# Changes to a minibinder against a DUF3887 domain-containing protein

The target is a DUF3887 domain-containing protein.

Target sequence: MKQTIFLLSLFLLSIAGFSQTDCDSIPEKFFQIFEQKGSDAAIDYIYSTNKFIQANIQASLKVKTELKKIALLVGQYHGHELINKKNISKSYVQLYYLAKFDRQPLKFIFVLYKPDKIWQLQKLKFDDKVAIGFKEE

Starting binder sequence: NEDEDNEEENMAMIKELVRLRDEGKILLRLPTVLFDINKPAEPDSDDEENMSVSRRMKLLLRRYAASQ

Co-folded model of the target and the binder:
């Protein structure tokens, strides 16, 4: 009994300890928070992955405001799908996501960097350009 | 702080744009939003693709009104 409780507790701690050691988990948690708590909380989370972003509070406020307005224009969120993962190196990756909303999808691009042992956000981009090869101008 | 000062106006514009889009009266294209840790915050752009969402909404509504 005691050893079983200890092993279960250790297992739970191990799962929690890997959340930023896997670059794919960062966008997944962003969208989970987006669904559960809204766009402002999702931006707060993704920015918290990089301690150097805190010195640029005005850029954070702008991105929050813009995403909130865009989310209101496109409707309810219905999930996301990975479009592509581009590994520039083992420590620098670009993750392309389709985010599904009532009226149209959005494309999110997460650029992540691992300087040592954990991944952190370098760039975030979102727009409505899901089908790059399709001419819509 | 400008966005807070314009919150009521922004919500009214959003509602109108959604209505016009749902009625098939406008094409609603969204601007690109970019954060880059290595770049300073950029001023608002005159380029339609890169302007703020609020400015884009005003532009679309003015175009629709002019077309009536």
């Amino acid at each position: 009994m005691k050893q079983t409780i200890f092993l279960l507790s250790l297992f739970l701690l191990s799962i929690a300890g890997f959340s930023q050691t896997d670059c794919d988990s960062i966008p997944e948690k962003f969208f989970q928070i987006f669904e559960q708590k809204g766009s402002d909380a999702a931006i707060d989370y993704i920015y918290s992955t990089n301690k150097f972003i805190q010195a640029n509070i005005q850029a954070s406020l702008k991105v929050k405001t813009e995403l909130k307005k865009i989310a209101l224009l496109v409707g309810q969120y219905h999930g996301h799908e990975l479009i592509n993962k581009k590994n520039i190196s083992k420590s620098y990756v670009q993750l392309y996501y389709l985010a599904k909303f009532d009226r149209q999808p959005l494309k999110f691009i997460f650029v992540l960097y691992k300087p040592d042992k954990i991944w952190q956000l370098q760039k975030l981009k979102f727009d409505d350009k899901v089908a790059i090869g399709f001419k819509e101008e | 702080n400008e966005d807070e000062d314009n919150e009521e106006e922004n919500m009214a514009m959003i509602k109108e744009l959604v209505r016009l889009r749902d009625e098939g009266k406008i094409l609603l294209r969204l601007p690109t939003v970019l954060f880059d840790i290595n770049k300073p915050a950029e001023p608002d752009s005159d380029d339609e693709e890169n302007m703020s969402v609020s400015r884009r909404m005003k532009l679309l509504l003015r175009r629709y009104a002019a077309s009536q």

All structures and effects described here are predictions from a structural model, plausible but not verified by measurement.

## Val33Glu/Glu42Thr/Glu49Ala

Val33, in the binder's strand, rests against target Glu66 and pairs backbones with target Phe126. In the following loop, Glu42 grazes target Lys62, and Glu49 forms a salt bridge with target Lys129.

The predicted effect is a large reduction in binding, so the starting design remains the current lead. No reliable complex emerges. A carboxylate beside target Glu66 and removal of the salt bridge may both contribute.

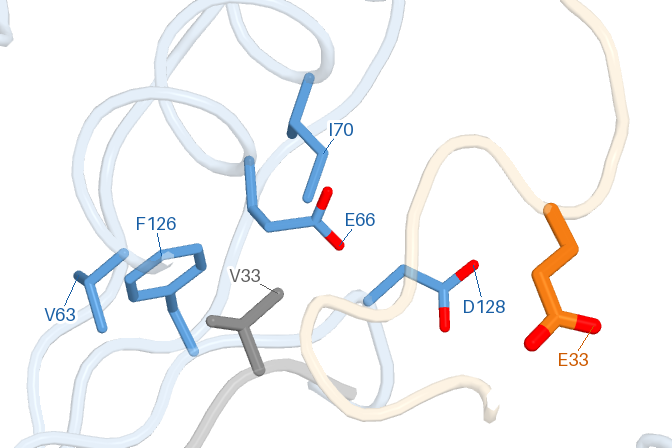
Val33Glu, overlaid on the earlier pose, with the old side chain gray, the new one orange, and target Val63, Glu66 and Phe126 blue. Only one of the repeated predictions is pictured each time, with dashes for its possible hydrogen bonds; the text counts only contacts that most of the models share.

## Asp3Asn/Thr32Ile/Glu49Phe

Asp3, in the binder's first helix, has no steady contact. Loop residue Thr32 lies against target Lys125 and Asp127, while Glu49 pairs with target Lys129.

These changes push predicted binding sharply downward, and the binder's placement becomes uncertain. Two hydrophobic side chains probably suit this charged surface poorly.

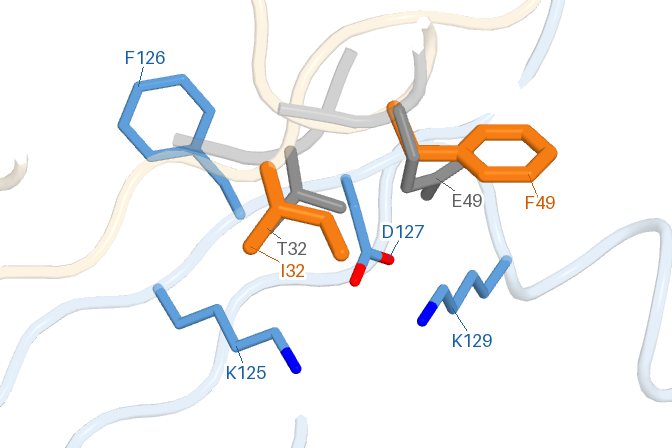
Thr32Ile and Glu49Phe near target Lys125, Asp127 and Lys129.

## Thr32Ser/Leu34Ser/Ile37Val

Binder Thr32 and strand residue Leu34 both touch target Lys125. Just past the strand, Ile37 meets target Phe52, Ile53 and Gln122.

This variant is predicted to be a better binder than the current lead and replaces it. Ser34 and Val37 keep their predecessors' contacts, Ser32 only brushes the target, and binder Arg29 approaches the like-charged target Lys129. These contacts do not explain the gain.

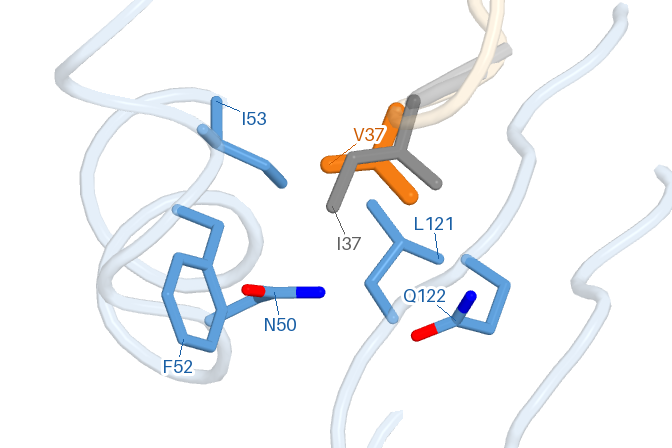
Ile37Val beside target Phe52, Ile53 and Gln122.

## Ser32Thr/Ser34Glu/Pro43Glu

Binder Ser32 lightly touches target Lys125 through Asp127, Ser34 contacts target Lys125, and loop residue Pro43 has no steady partner.

The prediction is reduced binding. Thr32 sits more snugly and Glu34 forms a salt bridge with target Lys123, but binder Arg29 loses one with target Glu136. That loss, or a looser loop without proline, may outweigh the additions.

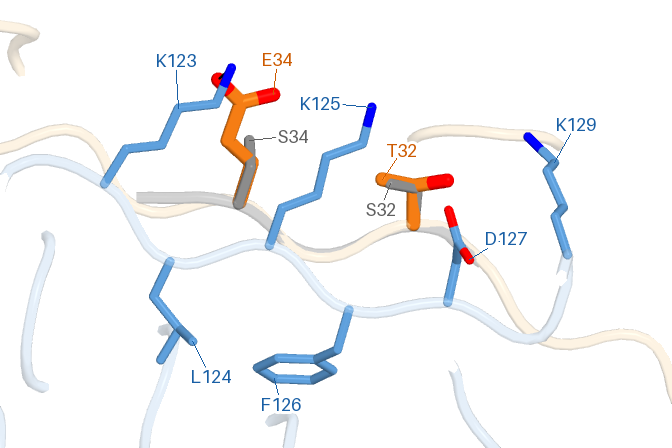
Ser34Glu and Ser32Thr along target Lys123, Lys125 and Asp127.

## Arg21Glu/Val33Ile/Val53Thr

Arg21, in the binder's first helix, hydrogen-bonds to target Gln104 and the backbone of target Arg103. Val33 touches target Val63, Glu66 and Phe126. Val53, in the second helix, contacts target Glu66, Lys69 and Ile70.

Together, the changes drive modelled binding far down. Glu21 loses both hydrogen bonds, Ile33 loses target Val63, and Thr53 trades contact with target Ile70 for a hydrogen bond to target Glu66. The new bond probably cannot repay those losses.

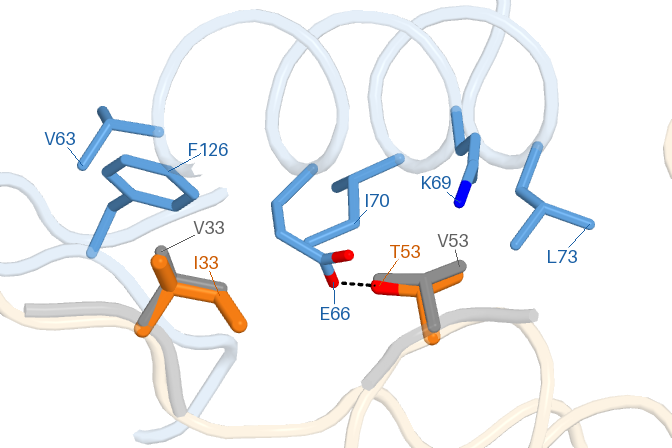
Val33Ile and Val53Thr among target Val63, Glu66, Ile70 and Phe126.

## Asp5Glu/Leu28Asp/Ser34Tyr

In the binder, first-helix Asp5 grazes target Lys69, loop residue Leu28 covers target Leu73, and Ser34 meets target Lys125.

The variant is computed to bind far worse than the current lead. Tyr34 adds contact with target Lys123, but Glu5 and Asp28 lack steady partners, and binder Ile14 also leaves target Leu73. Uncovering that leucine is a plausible cause.

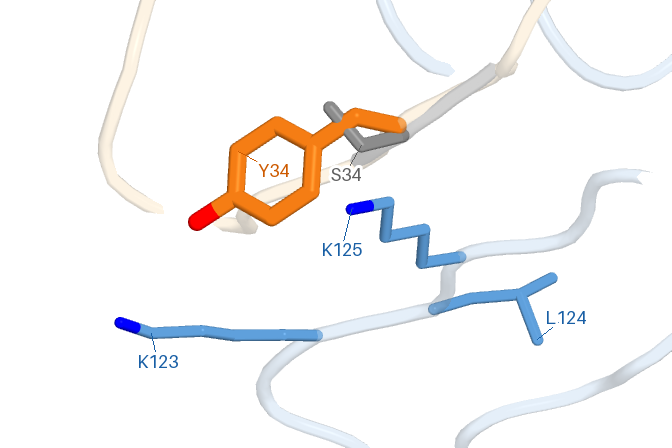
Ser34Tyr beside target Lys123, Leu124 and Lys125.

## Glu4Leu/Arg29Ala/Leu30Arg

Binder Glu4, in the first helix, skims target Lys62 and Lys69. Loop residue Arg29 forms salt bridges with target Asp128 and Glu136, while Leu30 rests on that aspartate and makes a backbone hydrogen bond to it.

The model indicates greatly reduced binding, with no dependable pose. Removing the salt bridges and replacing leucine with a charge may unsettle the loop.

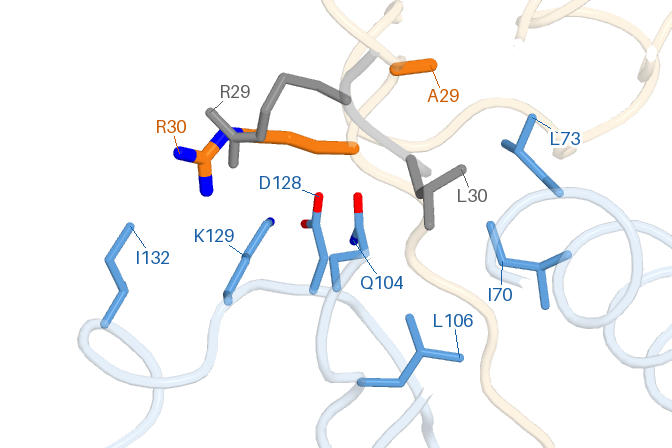
Leu30Arg and Arg29Ala near target Ile70, Leu106 and Asp128.

## Leu17Glu/Val18Ile/Ser34Phe

Leu17 and Val18, in the binder's first helix, both contact target Leu73. Ser34 lies against target Lys125.

These changes send predicted binding steeply downward, leaving no well-defined complex. Glu17 would bring a charge to a hydrophobic patch, a likely cost, although its effect is not isolated.

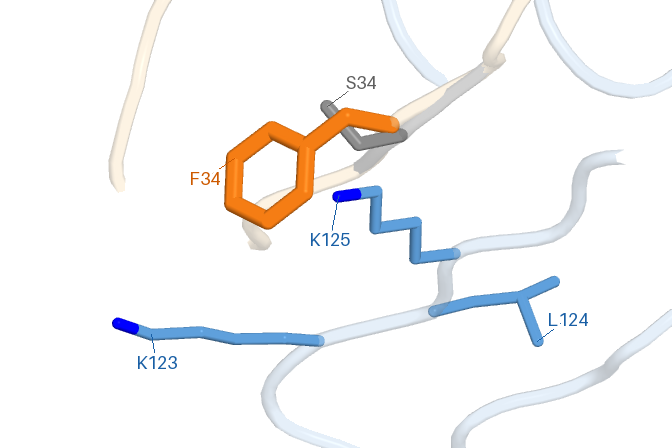
Ser34Phe with target Lys123, Leu124 and Lys125.

## Leu30Trp/Phe35Glu/Ala41Gln

Binder strand residue Phe35 nestles among target Tyr47, Ile53, Ala59 and Val63. In the flanking loops, Leu30 touches target Asp128 and Ala41 touches target Ala59.

The variant is expected to be a much worse binder than the current lead, and it cannot be placed reliably. Burying glutamate in a nonpolar pocket is probably costly, and the two larger side chains may crowd their sites.

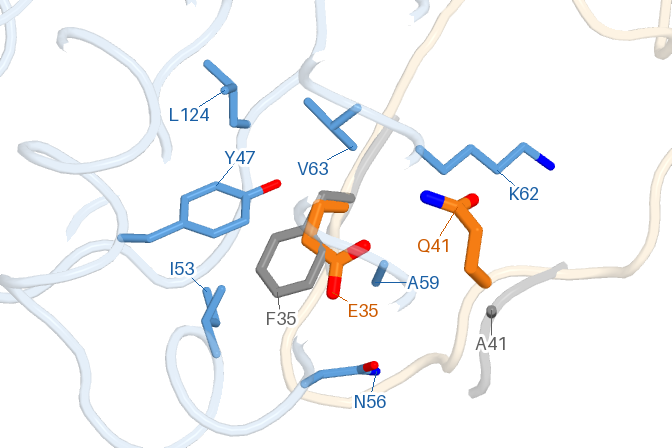
Phe35Glu and Ala41Gln among target Tyr47, Ile53, Ala59 and Val63.

## Leu17Glu/Leu30Ala/Val33Arg

Binder Leu17 contacts target Leu73, Leu30 contacts target Asp128, and Val33 sits between target Val63, Glu66 and Phe126.

The computed result is a large loss of binding, without a trustworthy pose. Charging two nonpolar contacts and shortening a third likely removes too much hydrophobic packing.

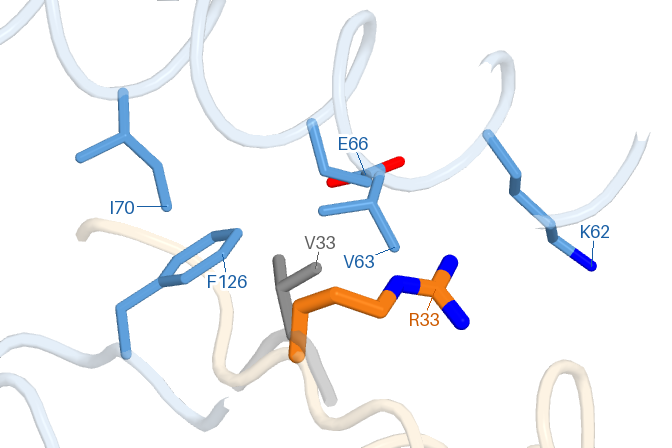
Val33Arg near target Val63, Glu66 and Phe126.

## Glu4Ala/Val18Ala/Phe35Met

Binder Glu4 brushes target Lys62 and Lys69, Val18 meets target Leu73, and Phe35 occupies the pocket beside target Tyr47.

The combination pushes expected binding far lower. Ala4 has no steady contact, and Ala18 scarcely reaches target Leu73. Met35 exchanges target Ala59 and Val63 for target Leu121 and Lys123, while binder Arg21 loses its hydrogen bonds to target Arg103 and Gln104. Poorer packing at the helix and pocket may be responsible.

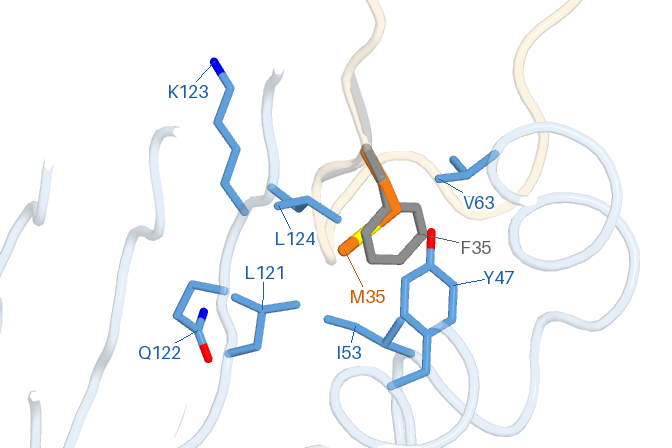
Phe35Met among target Tyr47, Ile53, Val63 and Leu121.

## Arg29Leu/Leu30Lys/Ser32Tyr

In the loop before the binder's strand, Arg29 pairs with target Asp128 and Glu136, Leu30 rests on target Asp128, and Ser32 skims target Lys125 through Asp127.

Against this target, the variant is predicted to bind far worse than the current lead. Its pose is unresolved, suggesting that lysine one position along cannot replace the arginine, though tyrosine's bulk could also interfere.

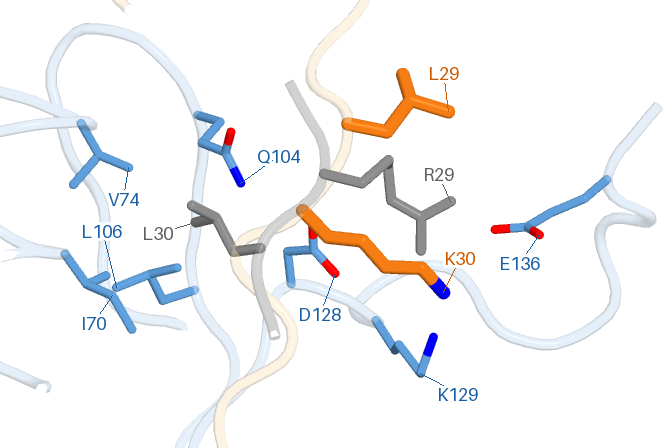
Leu30Lys and Arg29Leu, overlaid on the earlier pose, near target Leu106, Asp128 and Glu136.

## Ser32Val/Asp36Ser/Lys39Arg

Binder Ser32 lightly touches target Lys125 through Asp127, strand residue Asp36 contacts target Lys123, and loop residue Lys39 grazes target Asn56.

The prediction is strongly reduced binding. Val32 settles against target Lys125 and Asp127, Ser36 still meets target Lys123, and Arg39 has no steady partner. The contacts explain little, although losing an acid near lysine may matter.

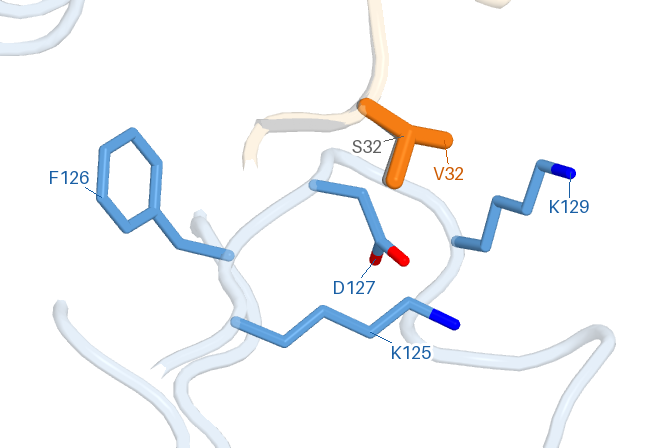
Ser32Val beside target Lys125, Phe126 and Asp127.

## Arg21His/Ser32Thr/Val37Ile

Binder Arg21 hydrogen-bonds to target Arg103 and Gln104, Ser32 skims the target strand around Asp127, and Val37 contacts target Phe52, Ile53 and Gln122.

These changes push predicted binding upward, and all three are carried forward. His21 retains only packing against target Arg103, and Ile37 keeps the same partners. New hydrogen bonds, from Thr32 to target Asp127 and from the binder's Leu28 backbone to target Gln104, may underlie the gain.

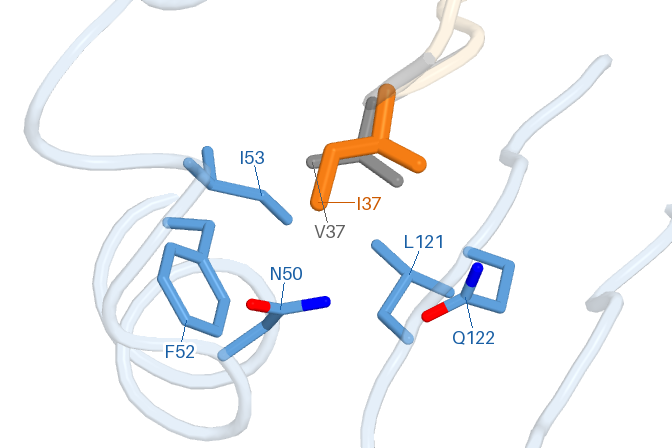
Val37Ile with target Phe52, Ile53 and Gln122.

## Leu28Pro/Ser34Ala/Met57Glu

Binder Leu28 and second-helix Met57 both touch target Leu73, and the Leu28 backbone bonds to target Gln104. Ser34 contacts target Lys125.

The variant is modelled as a far worse binder than the current lead, with no settled placement. Proline may distort the loop, while glutamate probably suits the leucine patch poorly.

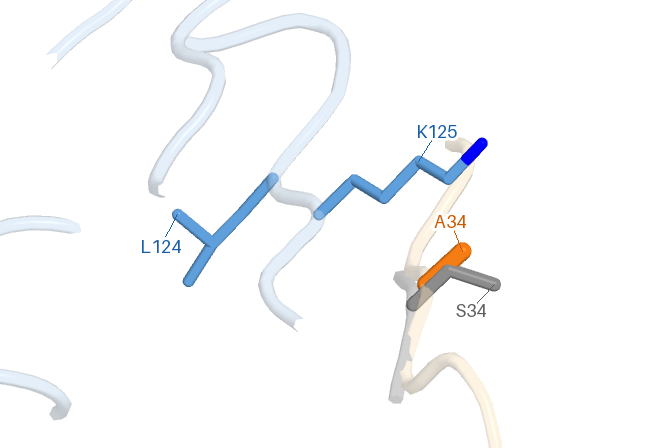
Ser34Ala beside target Leu124 and Lys125.

## Ser34Glu/Phe35Trp/Ser54Arg

Binder Ser34 touches target Lys125, Phe35 contacts target Tyr47, Ile53 and Ala59, and second-helix Ser54 hydrogen-bonds to target Lys69.

The predicted effect is enhanced binding, making this the current lead. Trp35 keeps those pocket contacts, adds target Ser60, Val63, Leu121, Gln122 and Lys123, and hydrogen-bonds to target Asn56. Glu34 stays on target Lys125, while Arg54 only grazes target Lys69. A fuller pocket is a plausible explanation, though tryptophan is not tested alone.

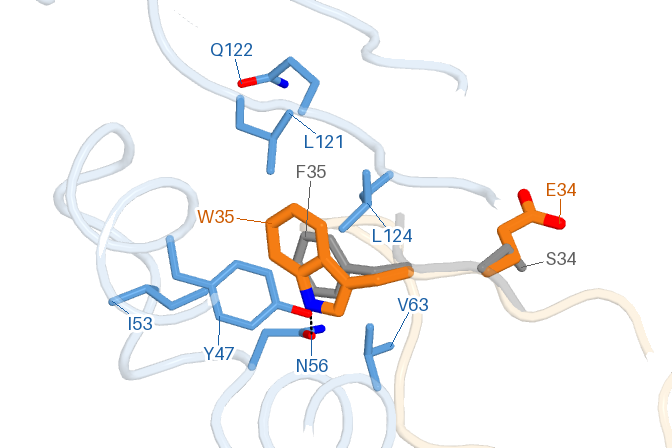
Phe35Trp and Ser34Glu with target Tyr47, Ile53, Asn56 and Val63.

## Pro31Val/Thr32Ile/Ile37Phe

Binder loop residue Pro31 brushes target Phe126 and Asp127, and Thr32 contacts target Lys125 and Asp127. Ile37 touches target Asn50 and Ile53, and its backbone bonds to target Asn56 and Gln122.

The changes move computed binding sharply downward. Val31 remains peripheral and Ile32 reaches target Lys129. Phe37 contacts target Phe52 and Ile53 but loses both backbone bonds, and binder Trp35 loses its bond to target Asn56. The added ring may pry the strand's end away.

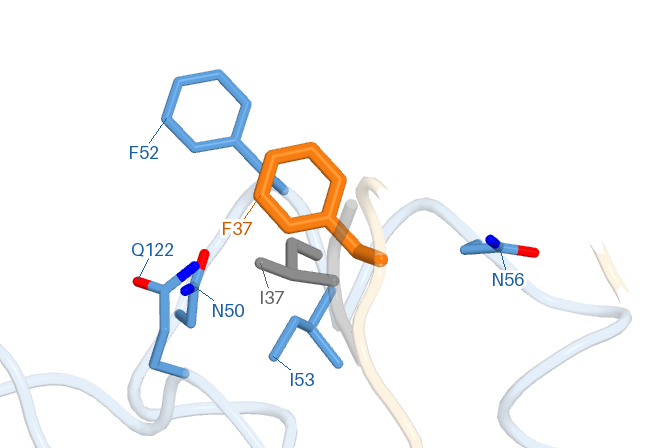
Ile37Phe among target Phe52, Ile53, Asn56 and Gln122.

## Asp22Phe/Arg29Pro/Ile37Thr

Asp22, in the binder's first helix, forms a salt bridge with target Arg103. Arg29 now only grazes target Asp128, and Ile37 lies against target Asn50, Ile53 and Gln122.

This variant is predicted to bind much more weakly than the current lead, and no reliable pose results. The missing salt bridge, a constrained loop and a more polar residue 37 could each contribute.

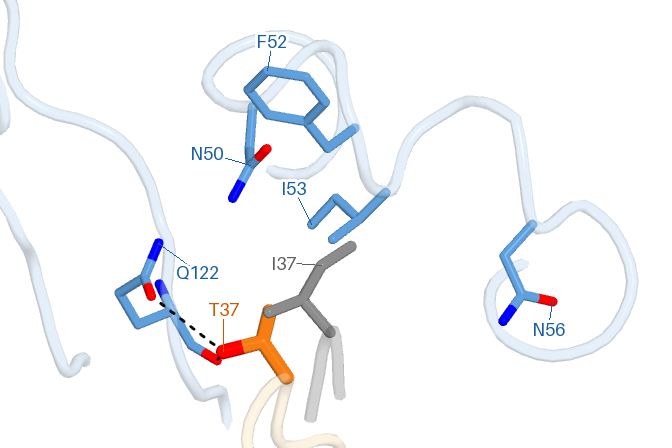
Ile37Thr near target Asn50, Ile53 and Gln122.

## Asp36Asn/Ile37Val/Val53Thr

The backbones of binder Asp36 and Ile37 bond to target Asn56, and Ile37 also touches target Asn50, Ile53 and Gln122. Val53 contacts target Glu66, Lys69 and Ile70.

The model indicates reduced binding. Asn36 skims target Gln122 and Lys123, Val37 keeps only target Gln122, and binder residues 35 to 37 lose their bonds to target Asn56. Thr53 again gains a bond to target Glu66 but leaves target Ile70. Loosening at either site may account for the decline.

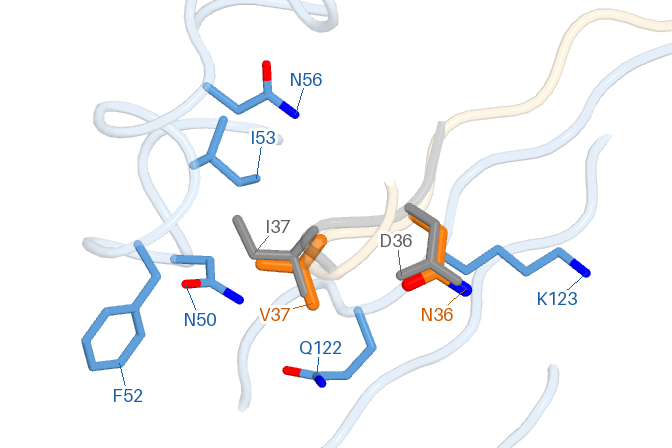
Ile37Val and Asp36Asn beside target Ile53, Asn56, Gln122 and Lys123.

## Arg21His/Leu34Glu/Phe35Trp/Ser54Arg

The best design overall carries these four net changes and is predicted to bind far better than the start, with a confidently modelled interface.

Final binder sequence: NEDEDNEEENMAMIKELVRLHDEGKILLRLPTVEWDINKPAEPDSDDEENMSVRRRMKLLLRRYAASQ

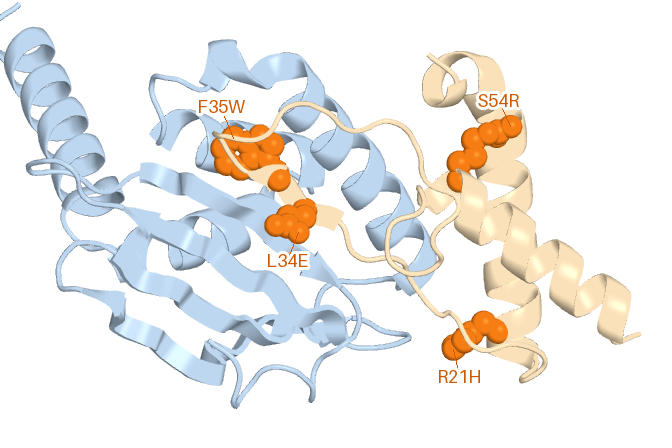
The final complex, with the target pale blue, the binder pale orange, and side chains that differ from the start as orange spheres.

## What the predictions favor

Because every variant combines changes, single-position preferences are inferences. The predictions favor a binder whose backbone at positions 33, 35 and 37 pairs with target Phe126, Leu124 and Gln122. Position 33 suits a compact valine, and position 35 a large aromatic, preferably tryptophan, in the pocket beside target Tyr47. Position 37 suits a branched aliphatic residue, with isoleucine favored alongside Trp35. Threonine or serine fits position 32, and serine or glutamate fits position 34.

The predictions also favor hydrophobic side chains at binder positions 14, 17, 18, 28 and 57 around target Leu73, with Val53 against target Ile70 and Leu30 against target Asp128. Every lead retains binder Asp22 and Glu49, acids that complement target Arg103 and Lys129.

They disfavor combinations that introduce charges at binder positions 17, 28, 30, 33, 35 or 57, prolines at 28 or 29, hydrophobic residues at 32, phenylalanine or threonine at 37, or threonine at 53.